The target, a DUF3768 domain-containing protein from Sphingomonadales: MINFAELTPEQKAAYVEKVAGLNDQLRANINSPAPNIVVMTQGILAMVDSNPIIAVARQMELMFIVGNYANFSEDNNPHGERDFGDFEWRGVRCYWKIDYYDRQTEWGSPDPSDPGVTCRVLTILRADEY

The starting antibody Fv: VH: QVQLQESGPGLVKPSETLSLTCTVSGFSTANAKSHWVRQAPGKGLEWLGVISYYGAADYNTPFTSRLTISVDTSKNQFSLKLSSVTAADTAVYYCARDDHRLIEHWGQGTLVTVSS VL: EIVLTQSPDFQSVTPKEKVTITCRASQSVSSRLHWYQQKPDQSPKLLIKHADILNSGIPSRFSGSGSGTDFTLTINSLEAEDAATYYCQQSRGTLYTFGQGTKLEIK

Structure prediction before any mutation:
Amino acid sequence: MINFAELTPEQKAAYVEKVAGLNDQLRANINSPAPNIVVMTQGILAMVDSNPIIAVARQMELMFIVGNYANFSEDNNPHGERDFGDFEWRGVRCYWKIDYYDRQTEWGSPDPSDPGVTCRVLTILRADEY
Amino acid sequence: QVQLQESGPGLVKPSETLSLTCTVSGFSTANAKSHWVRQAPGKGLEWLGVISYYGAADYNTPFTSRLTISVDTSKNQFSLKLSSVTAADTAVYYCARDDHRLIEHWGQGTLVTVSS
Amino acid sequence: EIVLTQSPDFQSVTPKEKVTITCRASQSVSSRLHWYQQKPDQSPKLLIKHADILNSGIPSRFSGSGSGTDFTLTINSLEAEDAATYYCQQSRGTLYTFGQGTKLEIK
Repeated sequence: MINFAELTPEQKAAYVEKVAGLNDQLRANINSPAPNIVVMTQGILAMVDSNPIIAVARQMELMFIVGNYANFSEDNNPHGERDFGDFEWRGVRCYWKIDYYDRQTEWGSPDPSDPGVTCRVLTILRADEY
Repeated sequence: QVQLQESGPGLVKPSETLSLTCTVSGFSTANAKSHWVRQAPGKGLEWLGVISYYGAADYNTPFTSRLTISVDTSKNQFSLKLSSVTAADTAVYYCARDDHRLIEHWGQGTLVTVSS
Repeated sequence: EIVLTQSPDFQSVTPKEKVTITCRASQSVSSRLHWYQQKPDQSPKLLIKHADILNSGIPSRFSGSGSGTDFTLTINSLEAEDAATYYCQQSRGTLYTFGQGTKLEIK
């Protein structure tokens, strides 16, 4: 783990942008996330359909919305990590979030800027499940 | 489930530095942020500041000259140092943890009294 | 700094009545407004997140509404256990603030 207390403001900003870039990459590759993970909560899964054709279409729409998300502002991204977003889908307020785990998903990542020690988990959830 | 526990001296002399540690246990992702909030006896909640796992801190404006928040990720701890204390700094001090800008988890709080 | 002003500061209320507490922000906080309950000698407890979302495990008699600058916490059919101090808190930008608090007592 880098000693962040010794970094200059410029070095901290570069570190954060590297972390944010990895978050962008996960969203850009949302349909092929390995070795990272994409999860939908039970509430999101309940919004697809028992008809498998409709369920696939709804899942594809959802993945497109999250994968192309760009509505970052100081309100929802004041620290610049691009690890959270809110959106509306099928009339319901939803969130996506990225959490930084170790490779075994047992503990938090020791260094979120290092994909070799990090597993990113992107979760799509309803606001009332948060 | 994440749990937080404040620790440190309950009595600090005026003009000295108040120093507290919060120990985080249970599961917490690396991108959770850590906060300090205090409450003077009989008064409301006062937000002091926040720190990220990479050591970027933001402080409430009145405290920018006296307050330092630090993090030690190897120990799952973060800490507060408030210099040049007076009786006005007597309060219950809470550590708290947010997840994506929502504070849900609070420590039990520790009373720090500033007195000769 | 975004100042949050709650009203009223104090209210004495009969059980089973409806209680309304307001929070006004000095500038827009969008939906980044949360409500906490604090009972004596306890830590704050999150009730309502993002203006109107009930936190898990909170009774349905609690609800929130509003956006921008004007927010309301409502307790329908107040229960004796709801005697506490209530705080609004904003999370817009990097500096958080709390309202001054509203103390509810049961008659």

The site spans a helical patch (F4, Y15, V16), acidic loop residues (D75, E81), strands carrying D83, F84, R93 and K97 to Y101, and the terminal Y130. Binder residues are marked VH or VL and numbered sequentially along each chain; unmarked residues are the target's. Every structure here, and every gain, loss or tie, is computed rather than measured. Each mutant is built on the current lead, initially the starting Fv.

## VL S30->Y

VL S30, in CDR-L1, only grazes D75. Would ordering VL S30->Y be expected to give a better binder?

No, a worse one. The tyrosine rests against D75, but an aromatic ring may be a poor neighbour for a carboxylate that prefers water. The starting Fv remains the current lead.

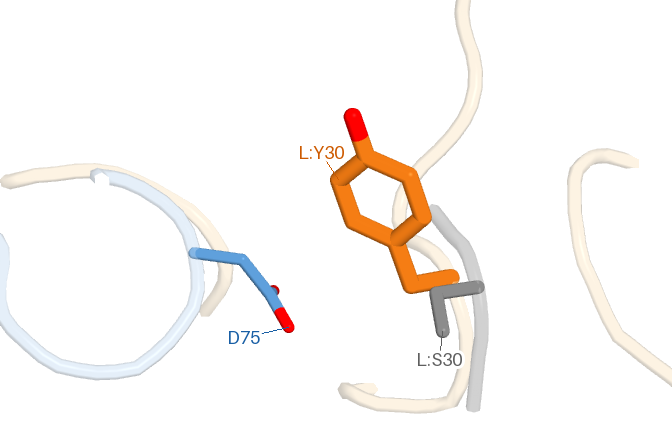
VL S30->Y beside D75, with the old side chain gray, the new one orange and target residues blue. Dashes in these pictures mark polar contacts in a single prediction; a bond that most other predictions lack is treated as absent in the text.

## VL Y96->F

VL Y96, in CDR-L3, has no lasting contact with the target. Which word fits the predicted binding of VL Y96->F: stronger or weaker?

Stronger, by a wide margin, and this mutant becomes the current lead. Phenylalanine makes no lasting contact either. VL G93 gains a backbone hydrogen bond with D75, while VH H100 loses one to Y130. These contacts do not explain so large a gain; removing the hydroxyl may help the antibody's own loops settle.

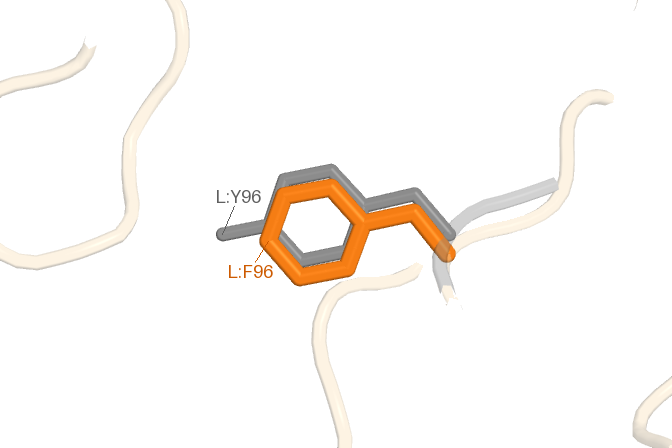
VL Y96->F, with no target residue near enough to draw.

## VH Y54->R

VH Y54, in CDR-H2, lies against F4, Y15 and V16 and hydrogen-bonds to E81. How would you characterise the modelled effect of VH Y54->R?

Very unfavourable: predicted binding suffers greatly. Arginine forms a salt bridge with E81 but leaves V16, and VH K33 loses its own bridge to E81. The new charge probably competes for that partner while fitting the hydrophobic patch less well.

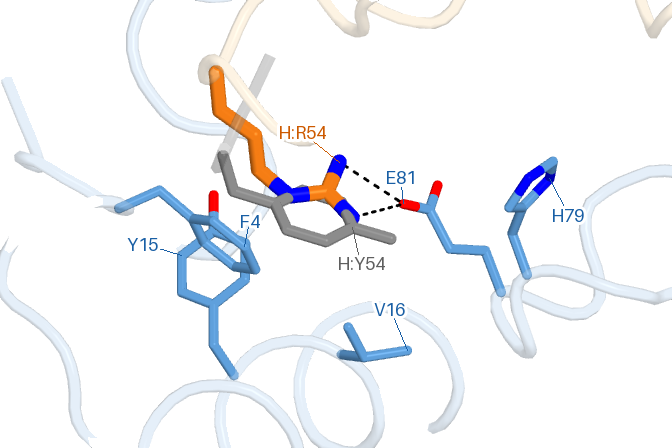
VH Y54->R among F4, Y15, V16 and E81.

## VL R92->Y

VL R92, in CDR-L3, forms a salt bridge with D75. With VL R92->Y, is computed binding increased, decreased or unchanged?

Essentially unchanged, so the current lead stands. Tyrosine still touches D75, which gains a salt bridge from VL R32 and a hydrogen bond from VL S30. These neighbours plausibly compensate for the arginine.

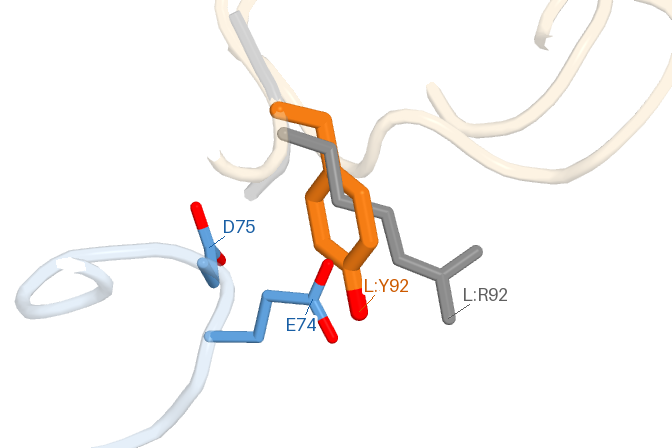
VL R92->Y near E74 and D75.

## VH Y53->N

VH Y53, in CDR-H2, leans on F4, Y15 and P112. Would ordering VH Y53->N give a better predicted binder than the current lead?

No, a roughly equivalent one, and it is not kept. Asparagine holds no steady contact, but VH A56 now reaches F4. This ring appears more dispensable than that of VH Y54.

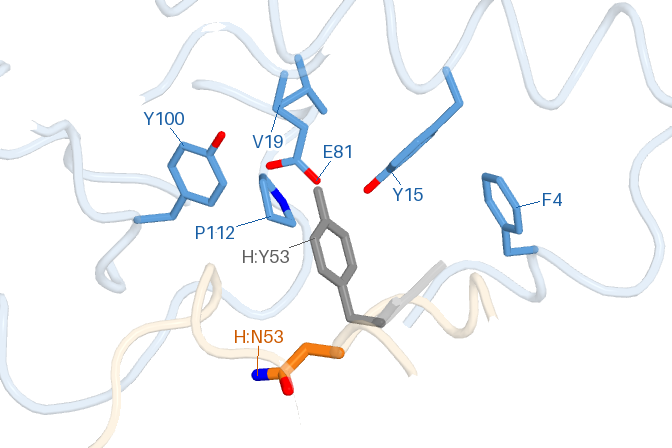
VH Y53->N with F4, Y15, Y100 and P112.

## VH Y54->M

VH Y54 still links the helical patch to E81. Is VH Y54->M predicted to make binding stronger or weaker?

Weaker. Methionine keeps contact with F4, Y15 and V16 but loses the hydrogen bond to E81. As with arginine, the VH K33 bridge to E81 and the VH G55 bond to K12 disappear, suggesting that tyrosine also positions its neighbours.

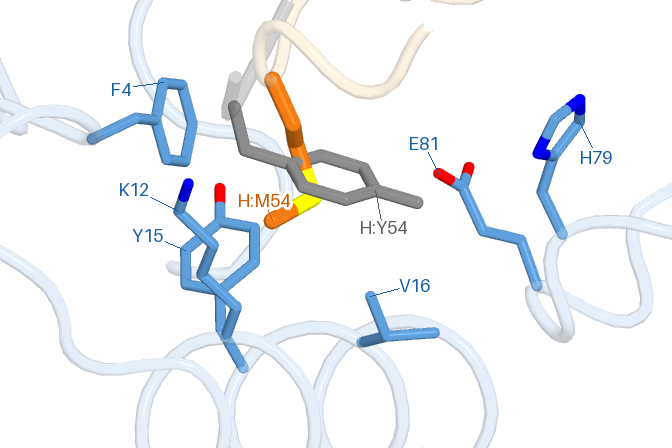
VH Y54->M among F4, K12, Y15, V16 and E81.

## VH S28->D, VH D99->T, VH L102->F

VH S28, in CDR-H1, brushes G108. In CDR-H3, VH D99 sits near the target's like-charged D99 and bonds to Y130 through its backbone, while VH L102 skims Y130. How would you characterise the predicted effect of these replacements?

Unfavourable: modelled binding suffers. VH D28 makes a backbone hydrogen bond with G108, VH T99 removes the charge opposition, and VH F102 meets Y130. However, hydrogen bonds to H79, E81 and D83 vanish elsewhere, perhaps outweighing those gains. No single replacement can be blamed.

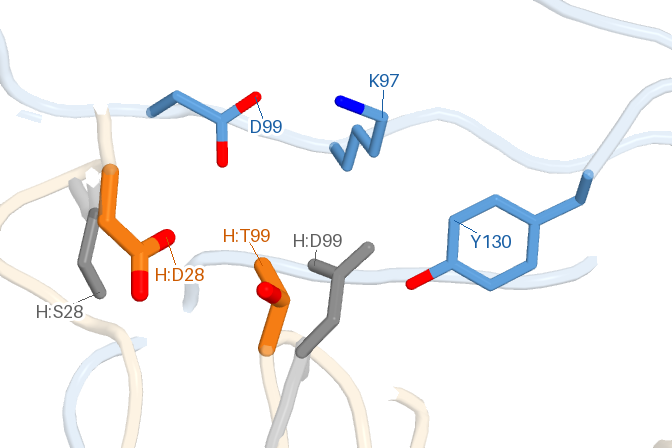
VH D99->T and VH S28->D, shown with the target's K97, D99 and Y130.

## VH Y53->I, VH D58->H, VH H100->V

VH Y53 contacts F4, Y15 and P112, and VH D58 hydrogen-bonds to H79. VH H100, in CDR-H3, bonds to D83 and D99 while lying against F84 and K97. Do these replacements leave predicted binding increased, decreased or unchanged?

Sharply decreased. VH I53 makes only glancing contacts, and VH H58 keeps the H79 bond. VH V100 touches F84, K97 and Y130, but its side chain cannot hydrogen-bond to either aspartate. That is a plausible cost, though this mutant does not isolate it.

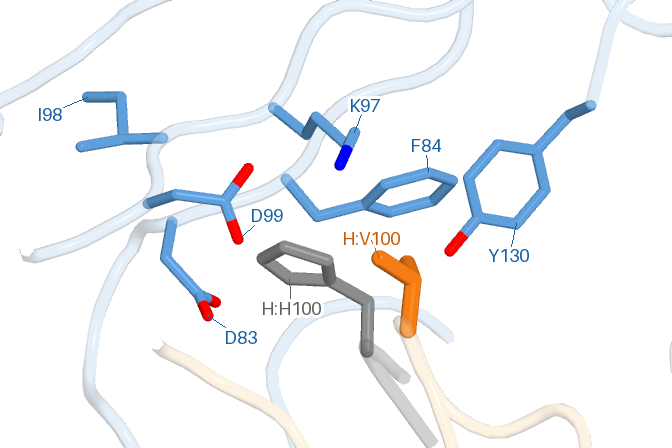
VH H100->V with D83, F84, K97, D99 and Y130.

## VH Y53->S, VH D99->P, VH R101->M

VH Y53 touches the helical patch and P112, the VH D99 backbone bonds to Y130, and VH R101 rests on P78. Should ordering this mutant yield a better predicted binder?

No, a worse one. VH M101 covers N76 and P78, but VH S53 and VH P99 scarcely reach the target, and VH F27 leaves E106 and W107. Proline may distort CDR-H3, although the replacements' effects cannot be separated.

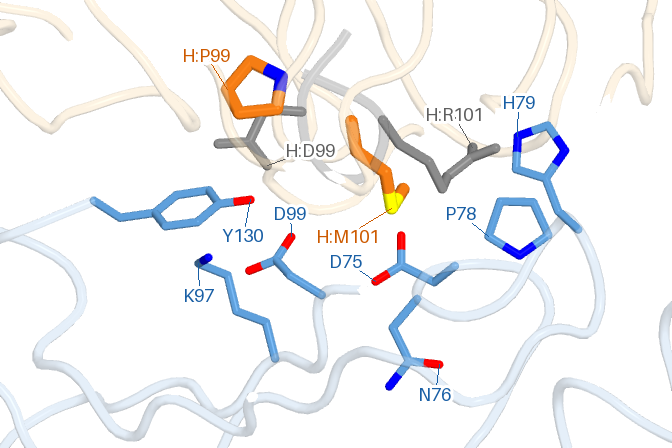
VH R101->M and VH D99->P, shown with the target's N76, P78, D99 and Y130.

## VL I53->W

VL I53, in CDR-L2, sits against A127. Is the modelled binding of VL I53->W stronger or weaker?

Weaker. Tryptophan extends to R93 and D128 as well, while VL G93 loses its backbone bond with D75. The bulky ring may shift how VL sits, costing more than the added contact returns.

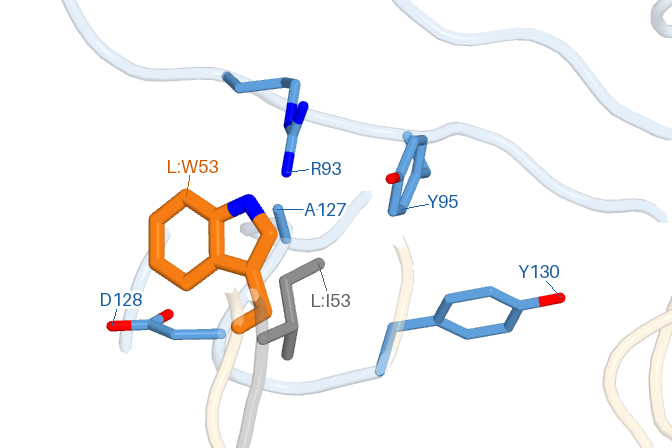
VL I53->W beside R93, A127 and D128.

## VH N31->F, VH D99->M, VL I53->F

VH N31, in CDR-H1, hydrogen-bonds to D83 and the backbones of I98 and Y100. VH D99 bonds to Y130, and VL I53 touches A127. How would you characterise this mutant's computed effect?

Strongly unfavourable: expected binding falls steeply. The complex cannot be modelled reliably, so there are no new contacts to interpret. Losing the asparagine's hydrogen bonds is one possible cause.

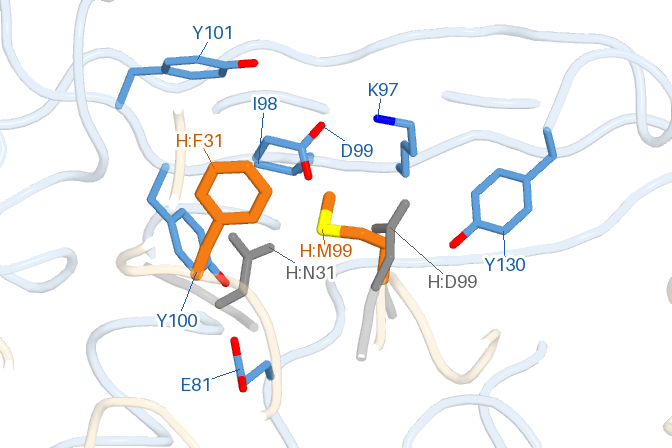
VH N31->F and VH D99->M, shown with the target's I98, D99, Y100 and Y130.

## VH A30->Y

VH A30, in CDR-H1, pairs backbone to backbone with Y100 and nestles against S109 and P112. Is predicted binding increased, decreased or unchanged by VH A30->Y?

Greatly decreased. Tyrosine still touches Y100 but loses the backbone bond and both other contacts. A small side chain probably lets the two backbones approach closely enough to pair.

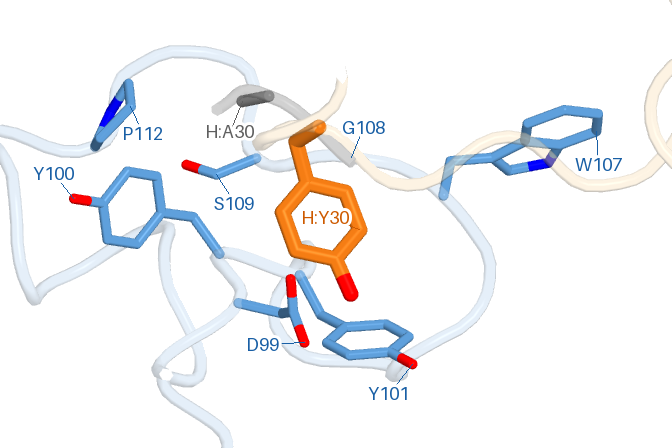
VH A30->Y among Y100, S109 and P112.

## VH N31->F, VH H100->D, VL G93->Y

VH N31 and VH H100 both hydrogen-bond to D83, the latter also to D99, and the VL G93 backbone pairs with D75. Would ordering this mutant be expected to improve on the current lead?

No, it is a far worse predicted binder, with no trustworthy placement on the target. Aspartate at VH 100 could repel D83 and D99. VH N31->F is also suspect, since both mutants carrying it fare badly, but neither tests it alone.

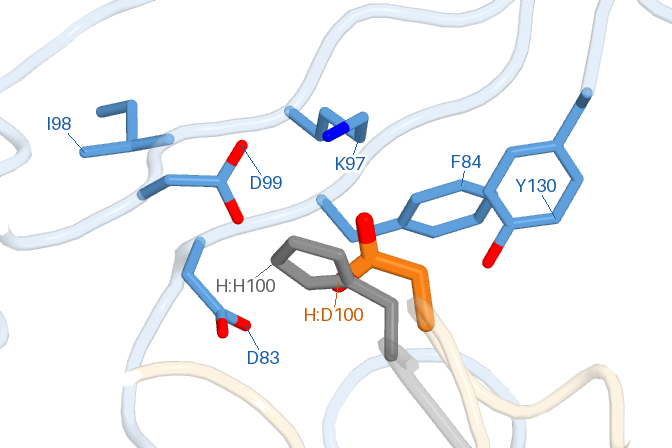
VH H100->D with D83, F84, K97 and D99.

## VH T29->S, VH A56->S, VL R92->Y

VH T29, in CDR-H1, rests on D99 and Y101. VH A56, in CDR-H2, grazes K12, and VL R92 bridges to D75. Which word fits this mutant's predicted binding: stronger or weaker?

Stronger, and all three replacements enter the current lead. VH S29 keeps its packing and adds hydrogen bonds to D99 and the Y100 backbone, while VH S28 pairs with G108. VH S56 remains peripheral, and VL Y92 touches D75. Because VL R92->Y alone is about neutral, a closer fit of CDR-H1 is a reasonable explanation, though neither serine is tested separately.

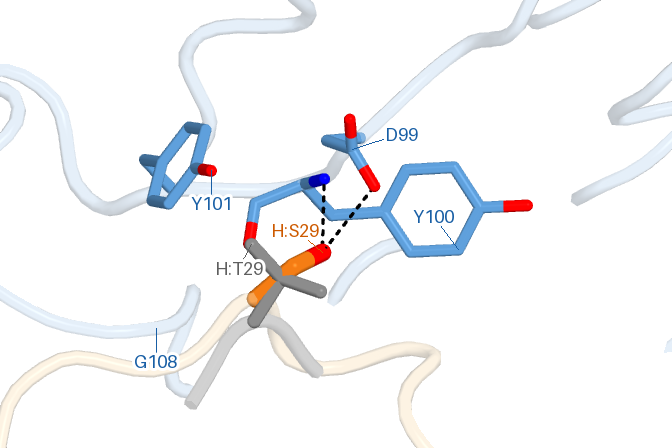
VH T29->S beside D99, Y100, Y101 and G108.

## VL S31->L

VL S31, in CDR-L1, only just reaches R93. How would you characterise the modelled effect of VL S31->L?

Favourable: predicted binding improves, and the replacement is kept. Leucine settles against R93, probably using the hydrocarbon stretch of the arginine side chain. VH F27 also gains contact with T105.

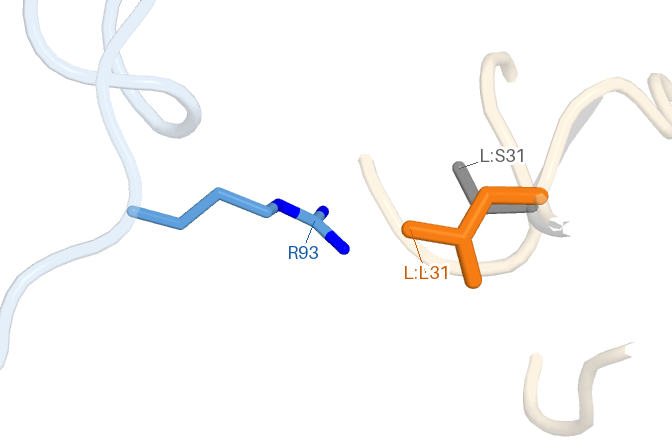
VL S31->L next to R93.

## The resulting design

The best design carries VH T29->S, VH A56->S, VL S31->L, VL R92->Y and VL Y96->F. Its interface is confidently modelled, and it is predicted to bind far better than the starting Fv.

Its sequence: VH: QVQLQESGPGLVKPSETLSLTCTVSGFSSANAKSHWVRQAPGKGLEWLGVISYYGSADYNTPFTSRLTISVDTSKNQFSLKLSSVTAADTAVYYCARDDHRLIEHWGQGTLVTVSS VL: EIVLTQSPDFQSVTPKEKVTITCRASQSVSLRLHWYQQKPDQSPKLLIKHADILNSGIPSRFSGSGSGTDFTLTINSLEAEDAATYYCQQSYGTLFTFGQGTKLEIK

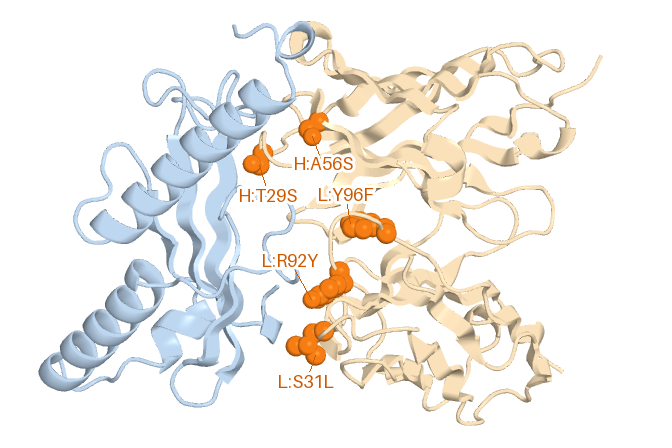
The final complex, with the target pale blue, the binder pale orange and side chains that differ from the start as orange spheres.

The predictions favour small residues at VH 29 and VH 30, where CDR-H1 meets the Y100 backbone, and tyrosine at VH 54 on the helical patch. They appear to favour keeping the polar partners of the target's acids: VH N31 and VH H100 at D83, and VH K33 at E81. In VL, they favour leucine at 31 against R93, isoleucine over tryptophan at 53, and phenylalanine at 96, despite its lack of direct contact. VH 53 and VL 92 tolerate the single replacements tried.

They disfavour bulk at VH 30 and VL 30, arginine or methionine at VH 54, and combinations that add packing at the expense of existing hydrogen bonds.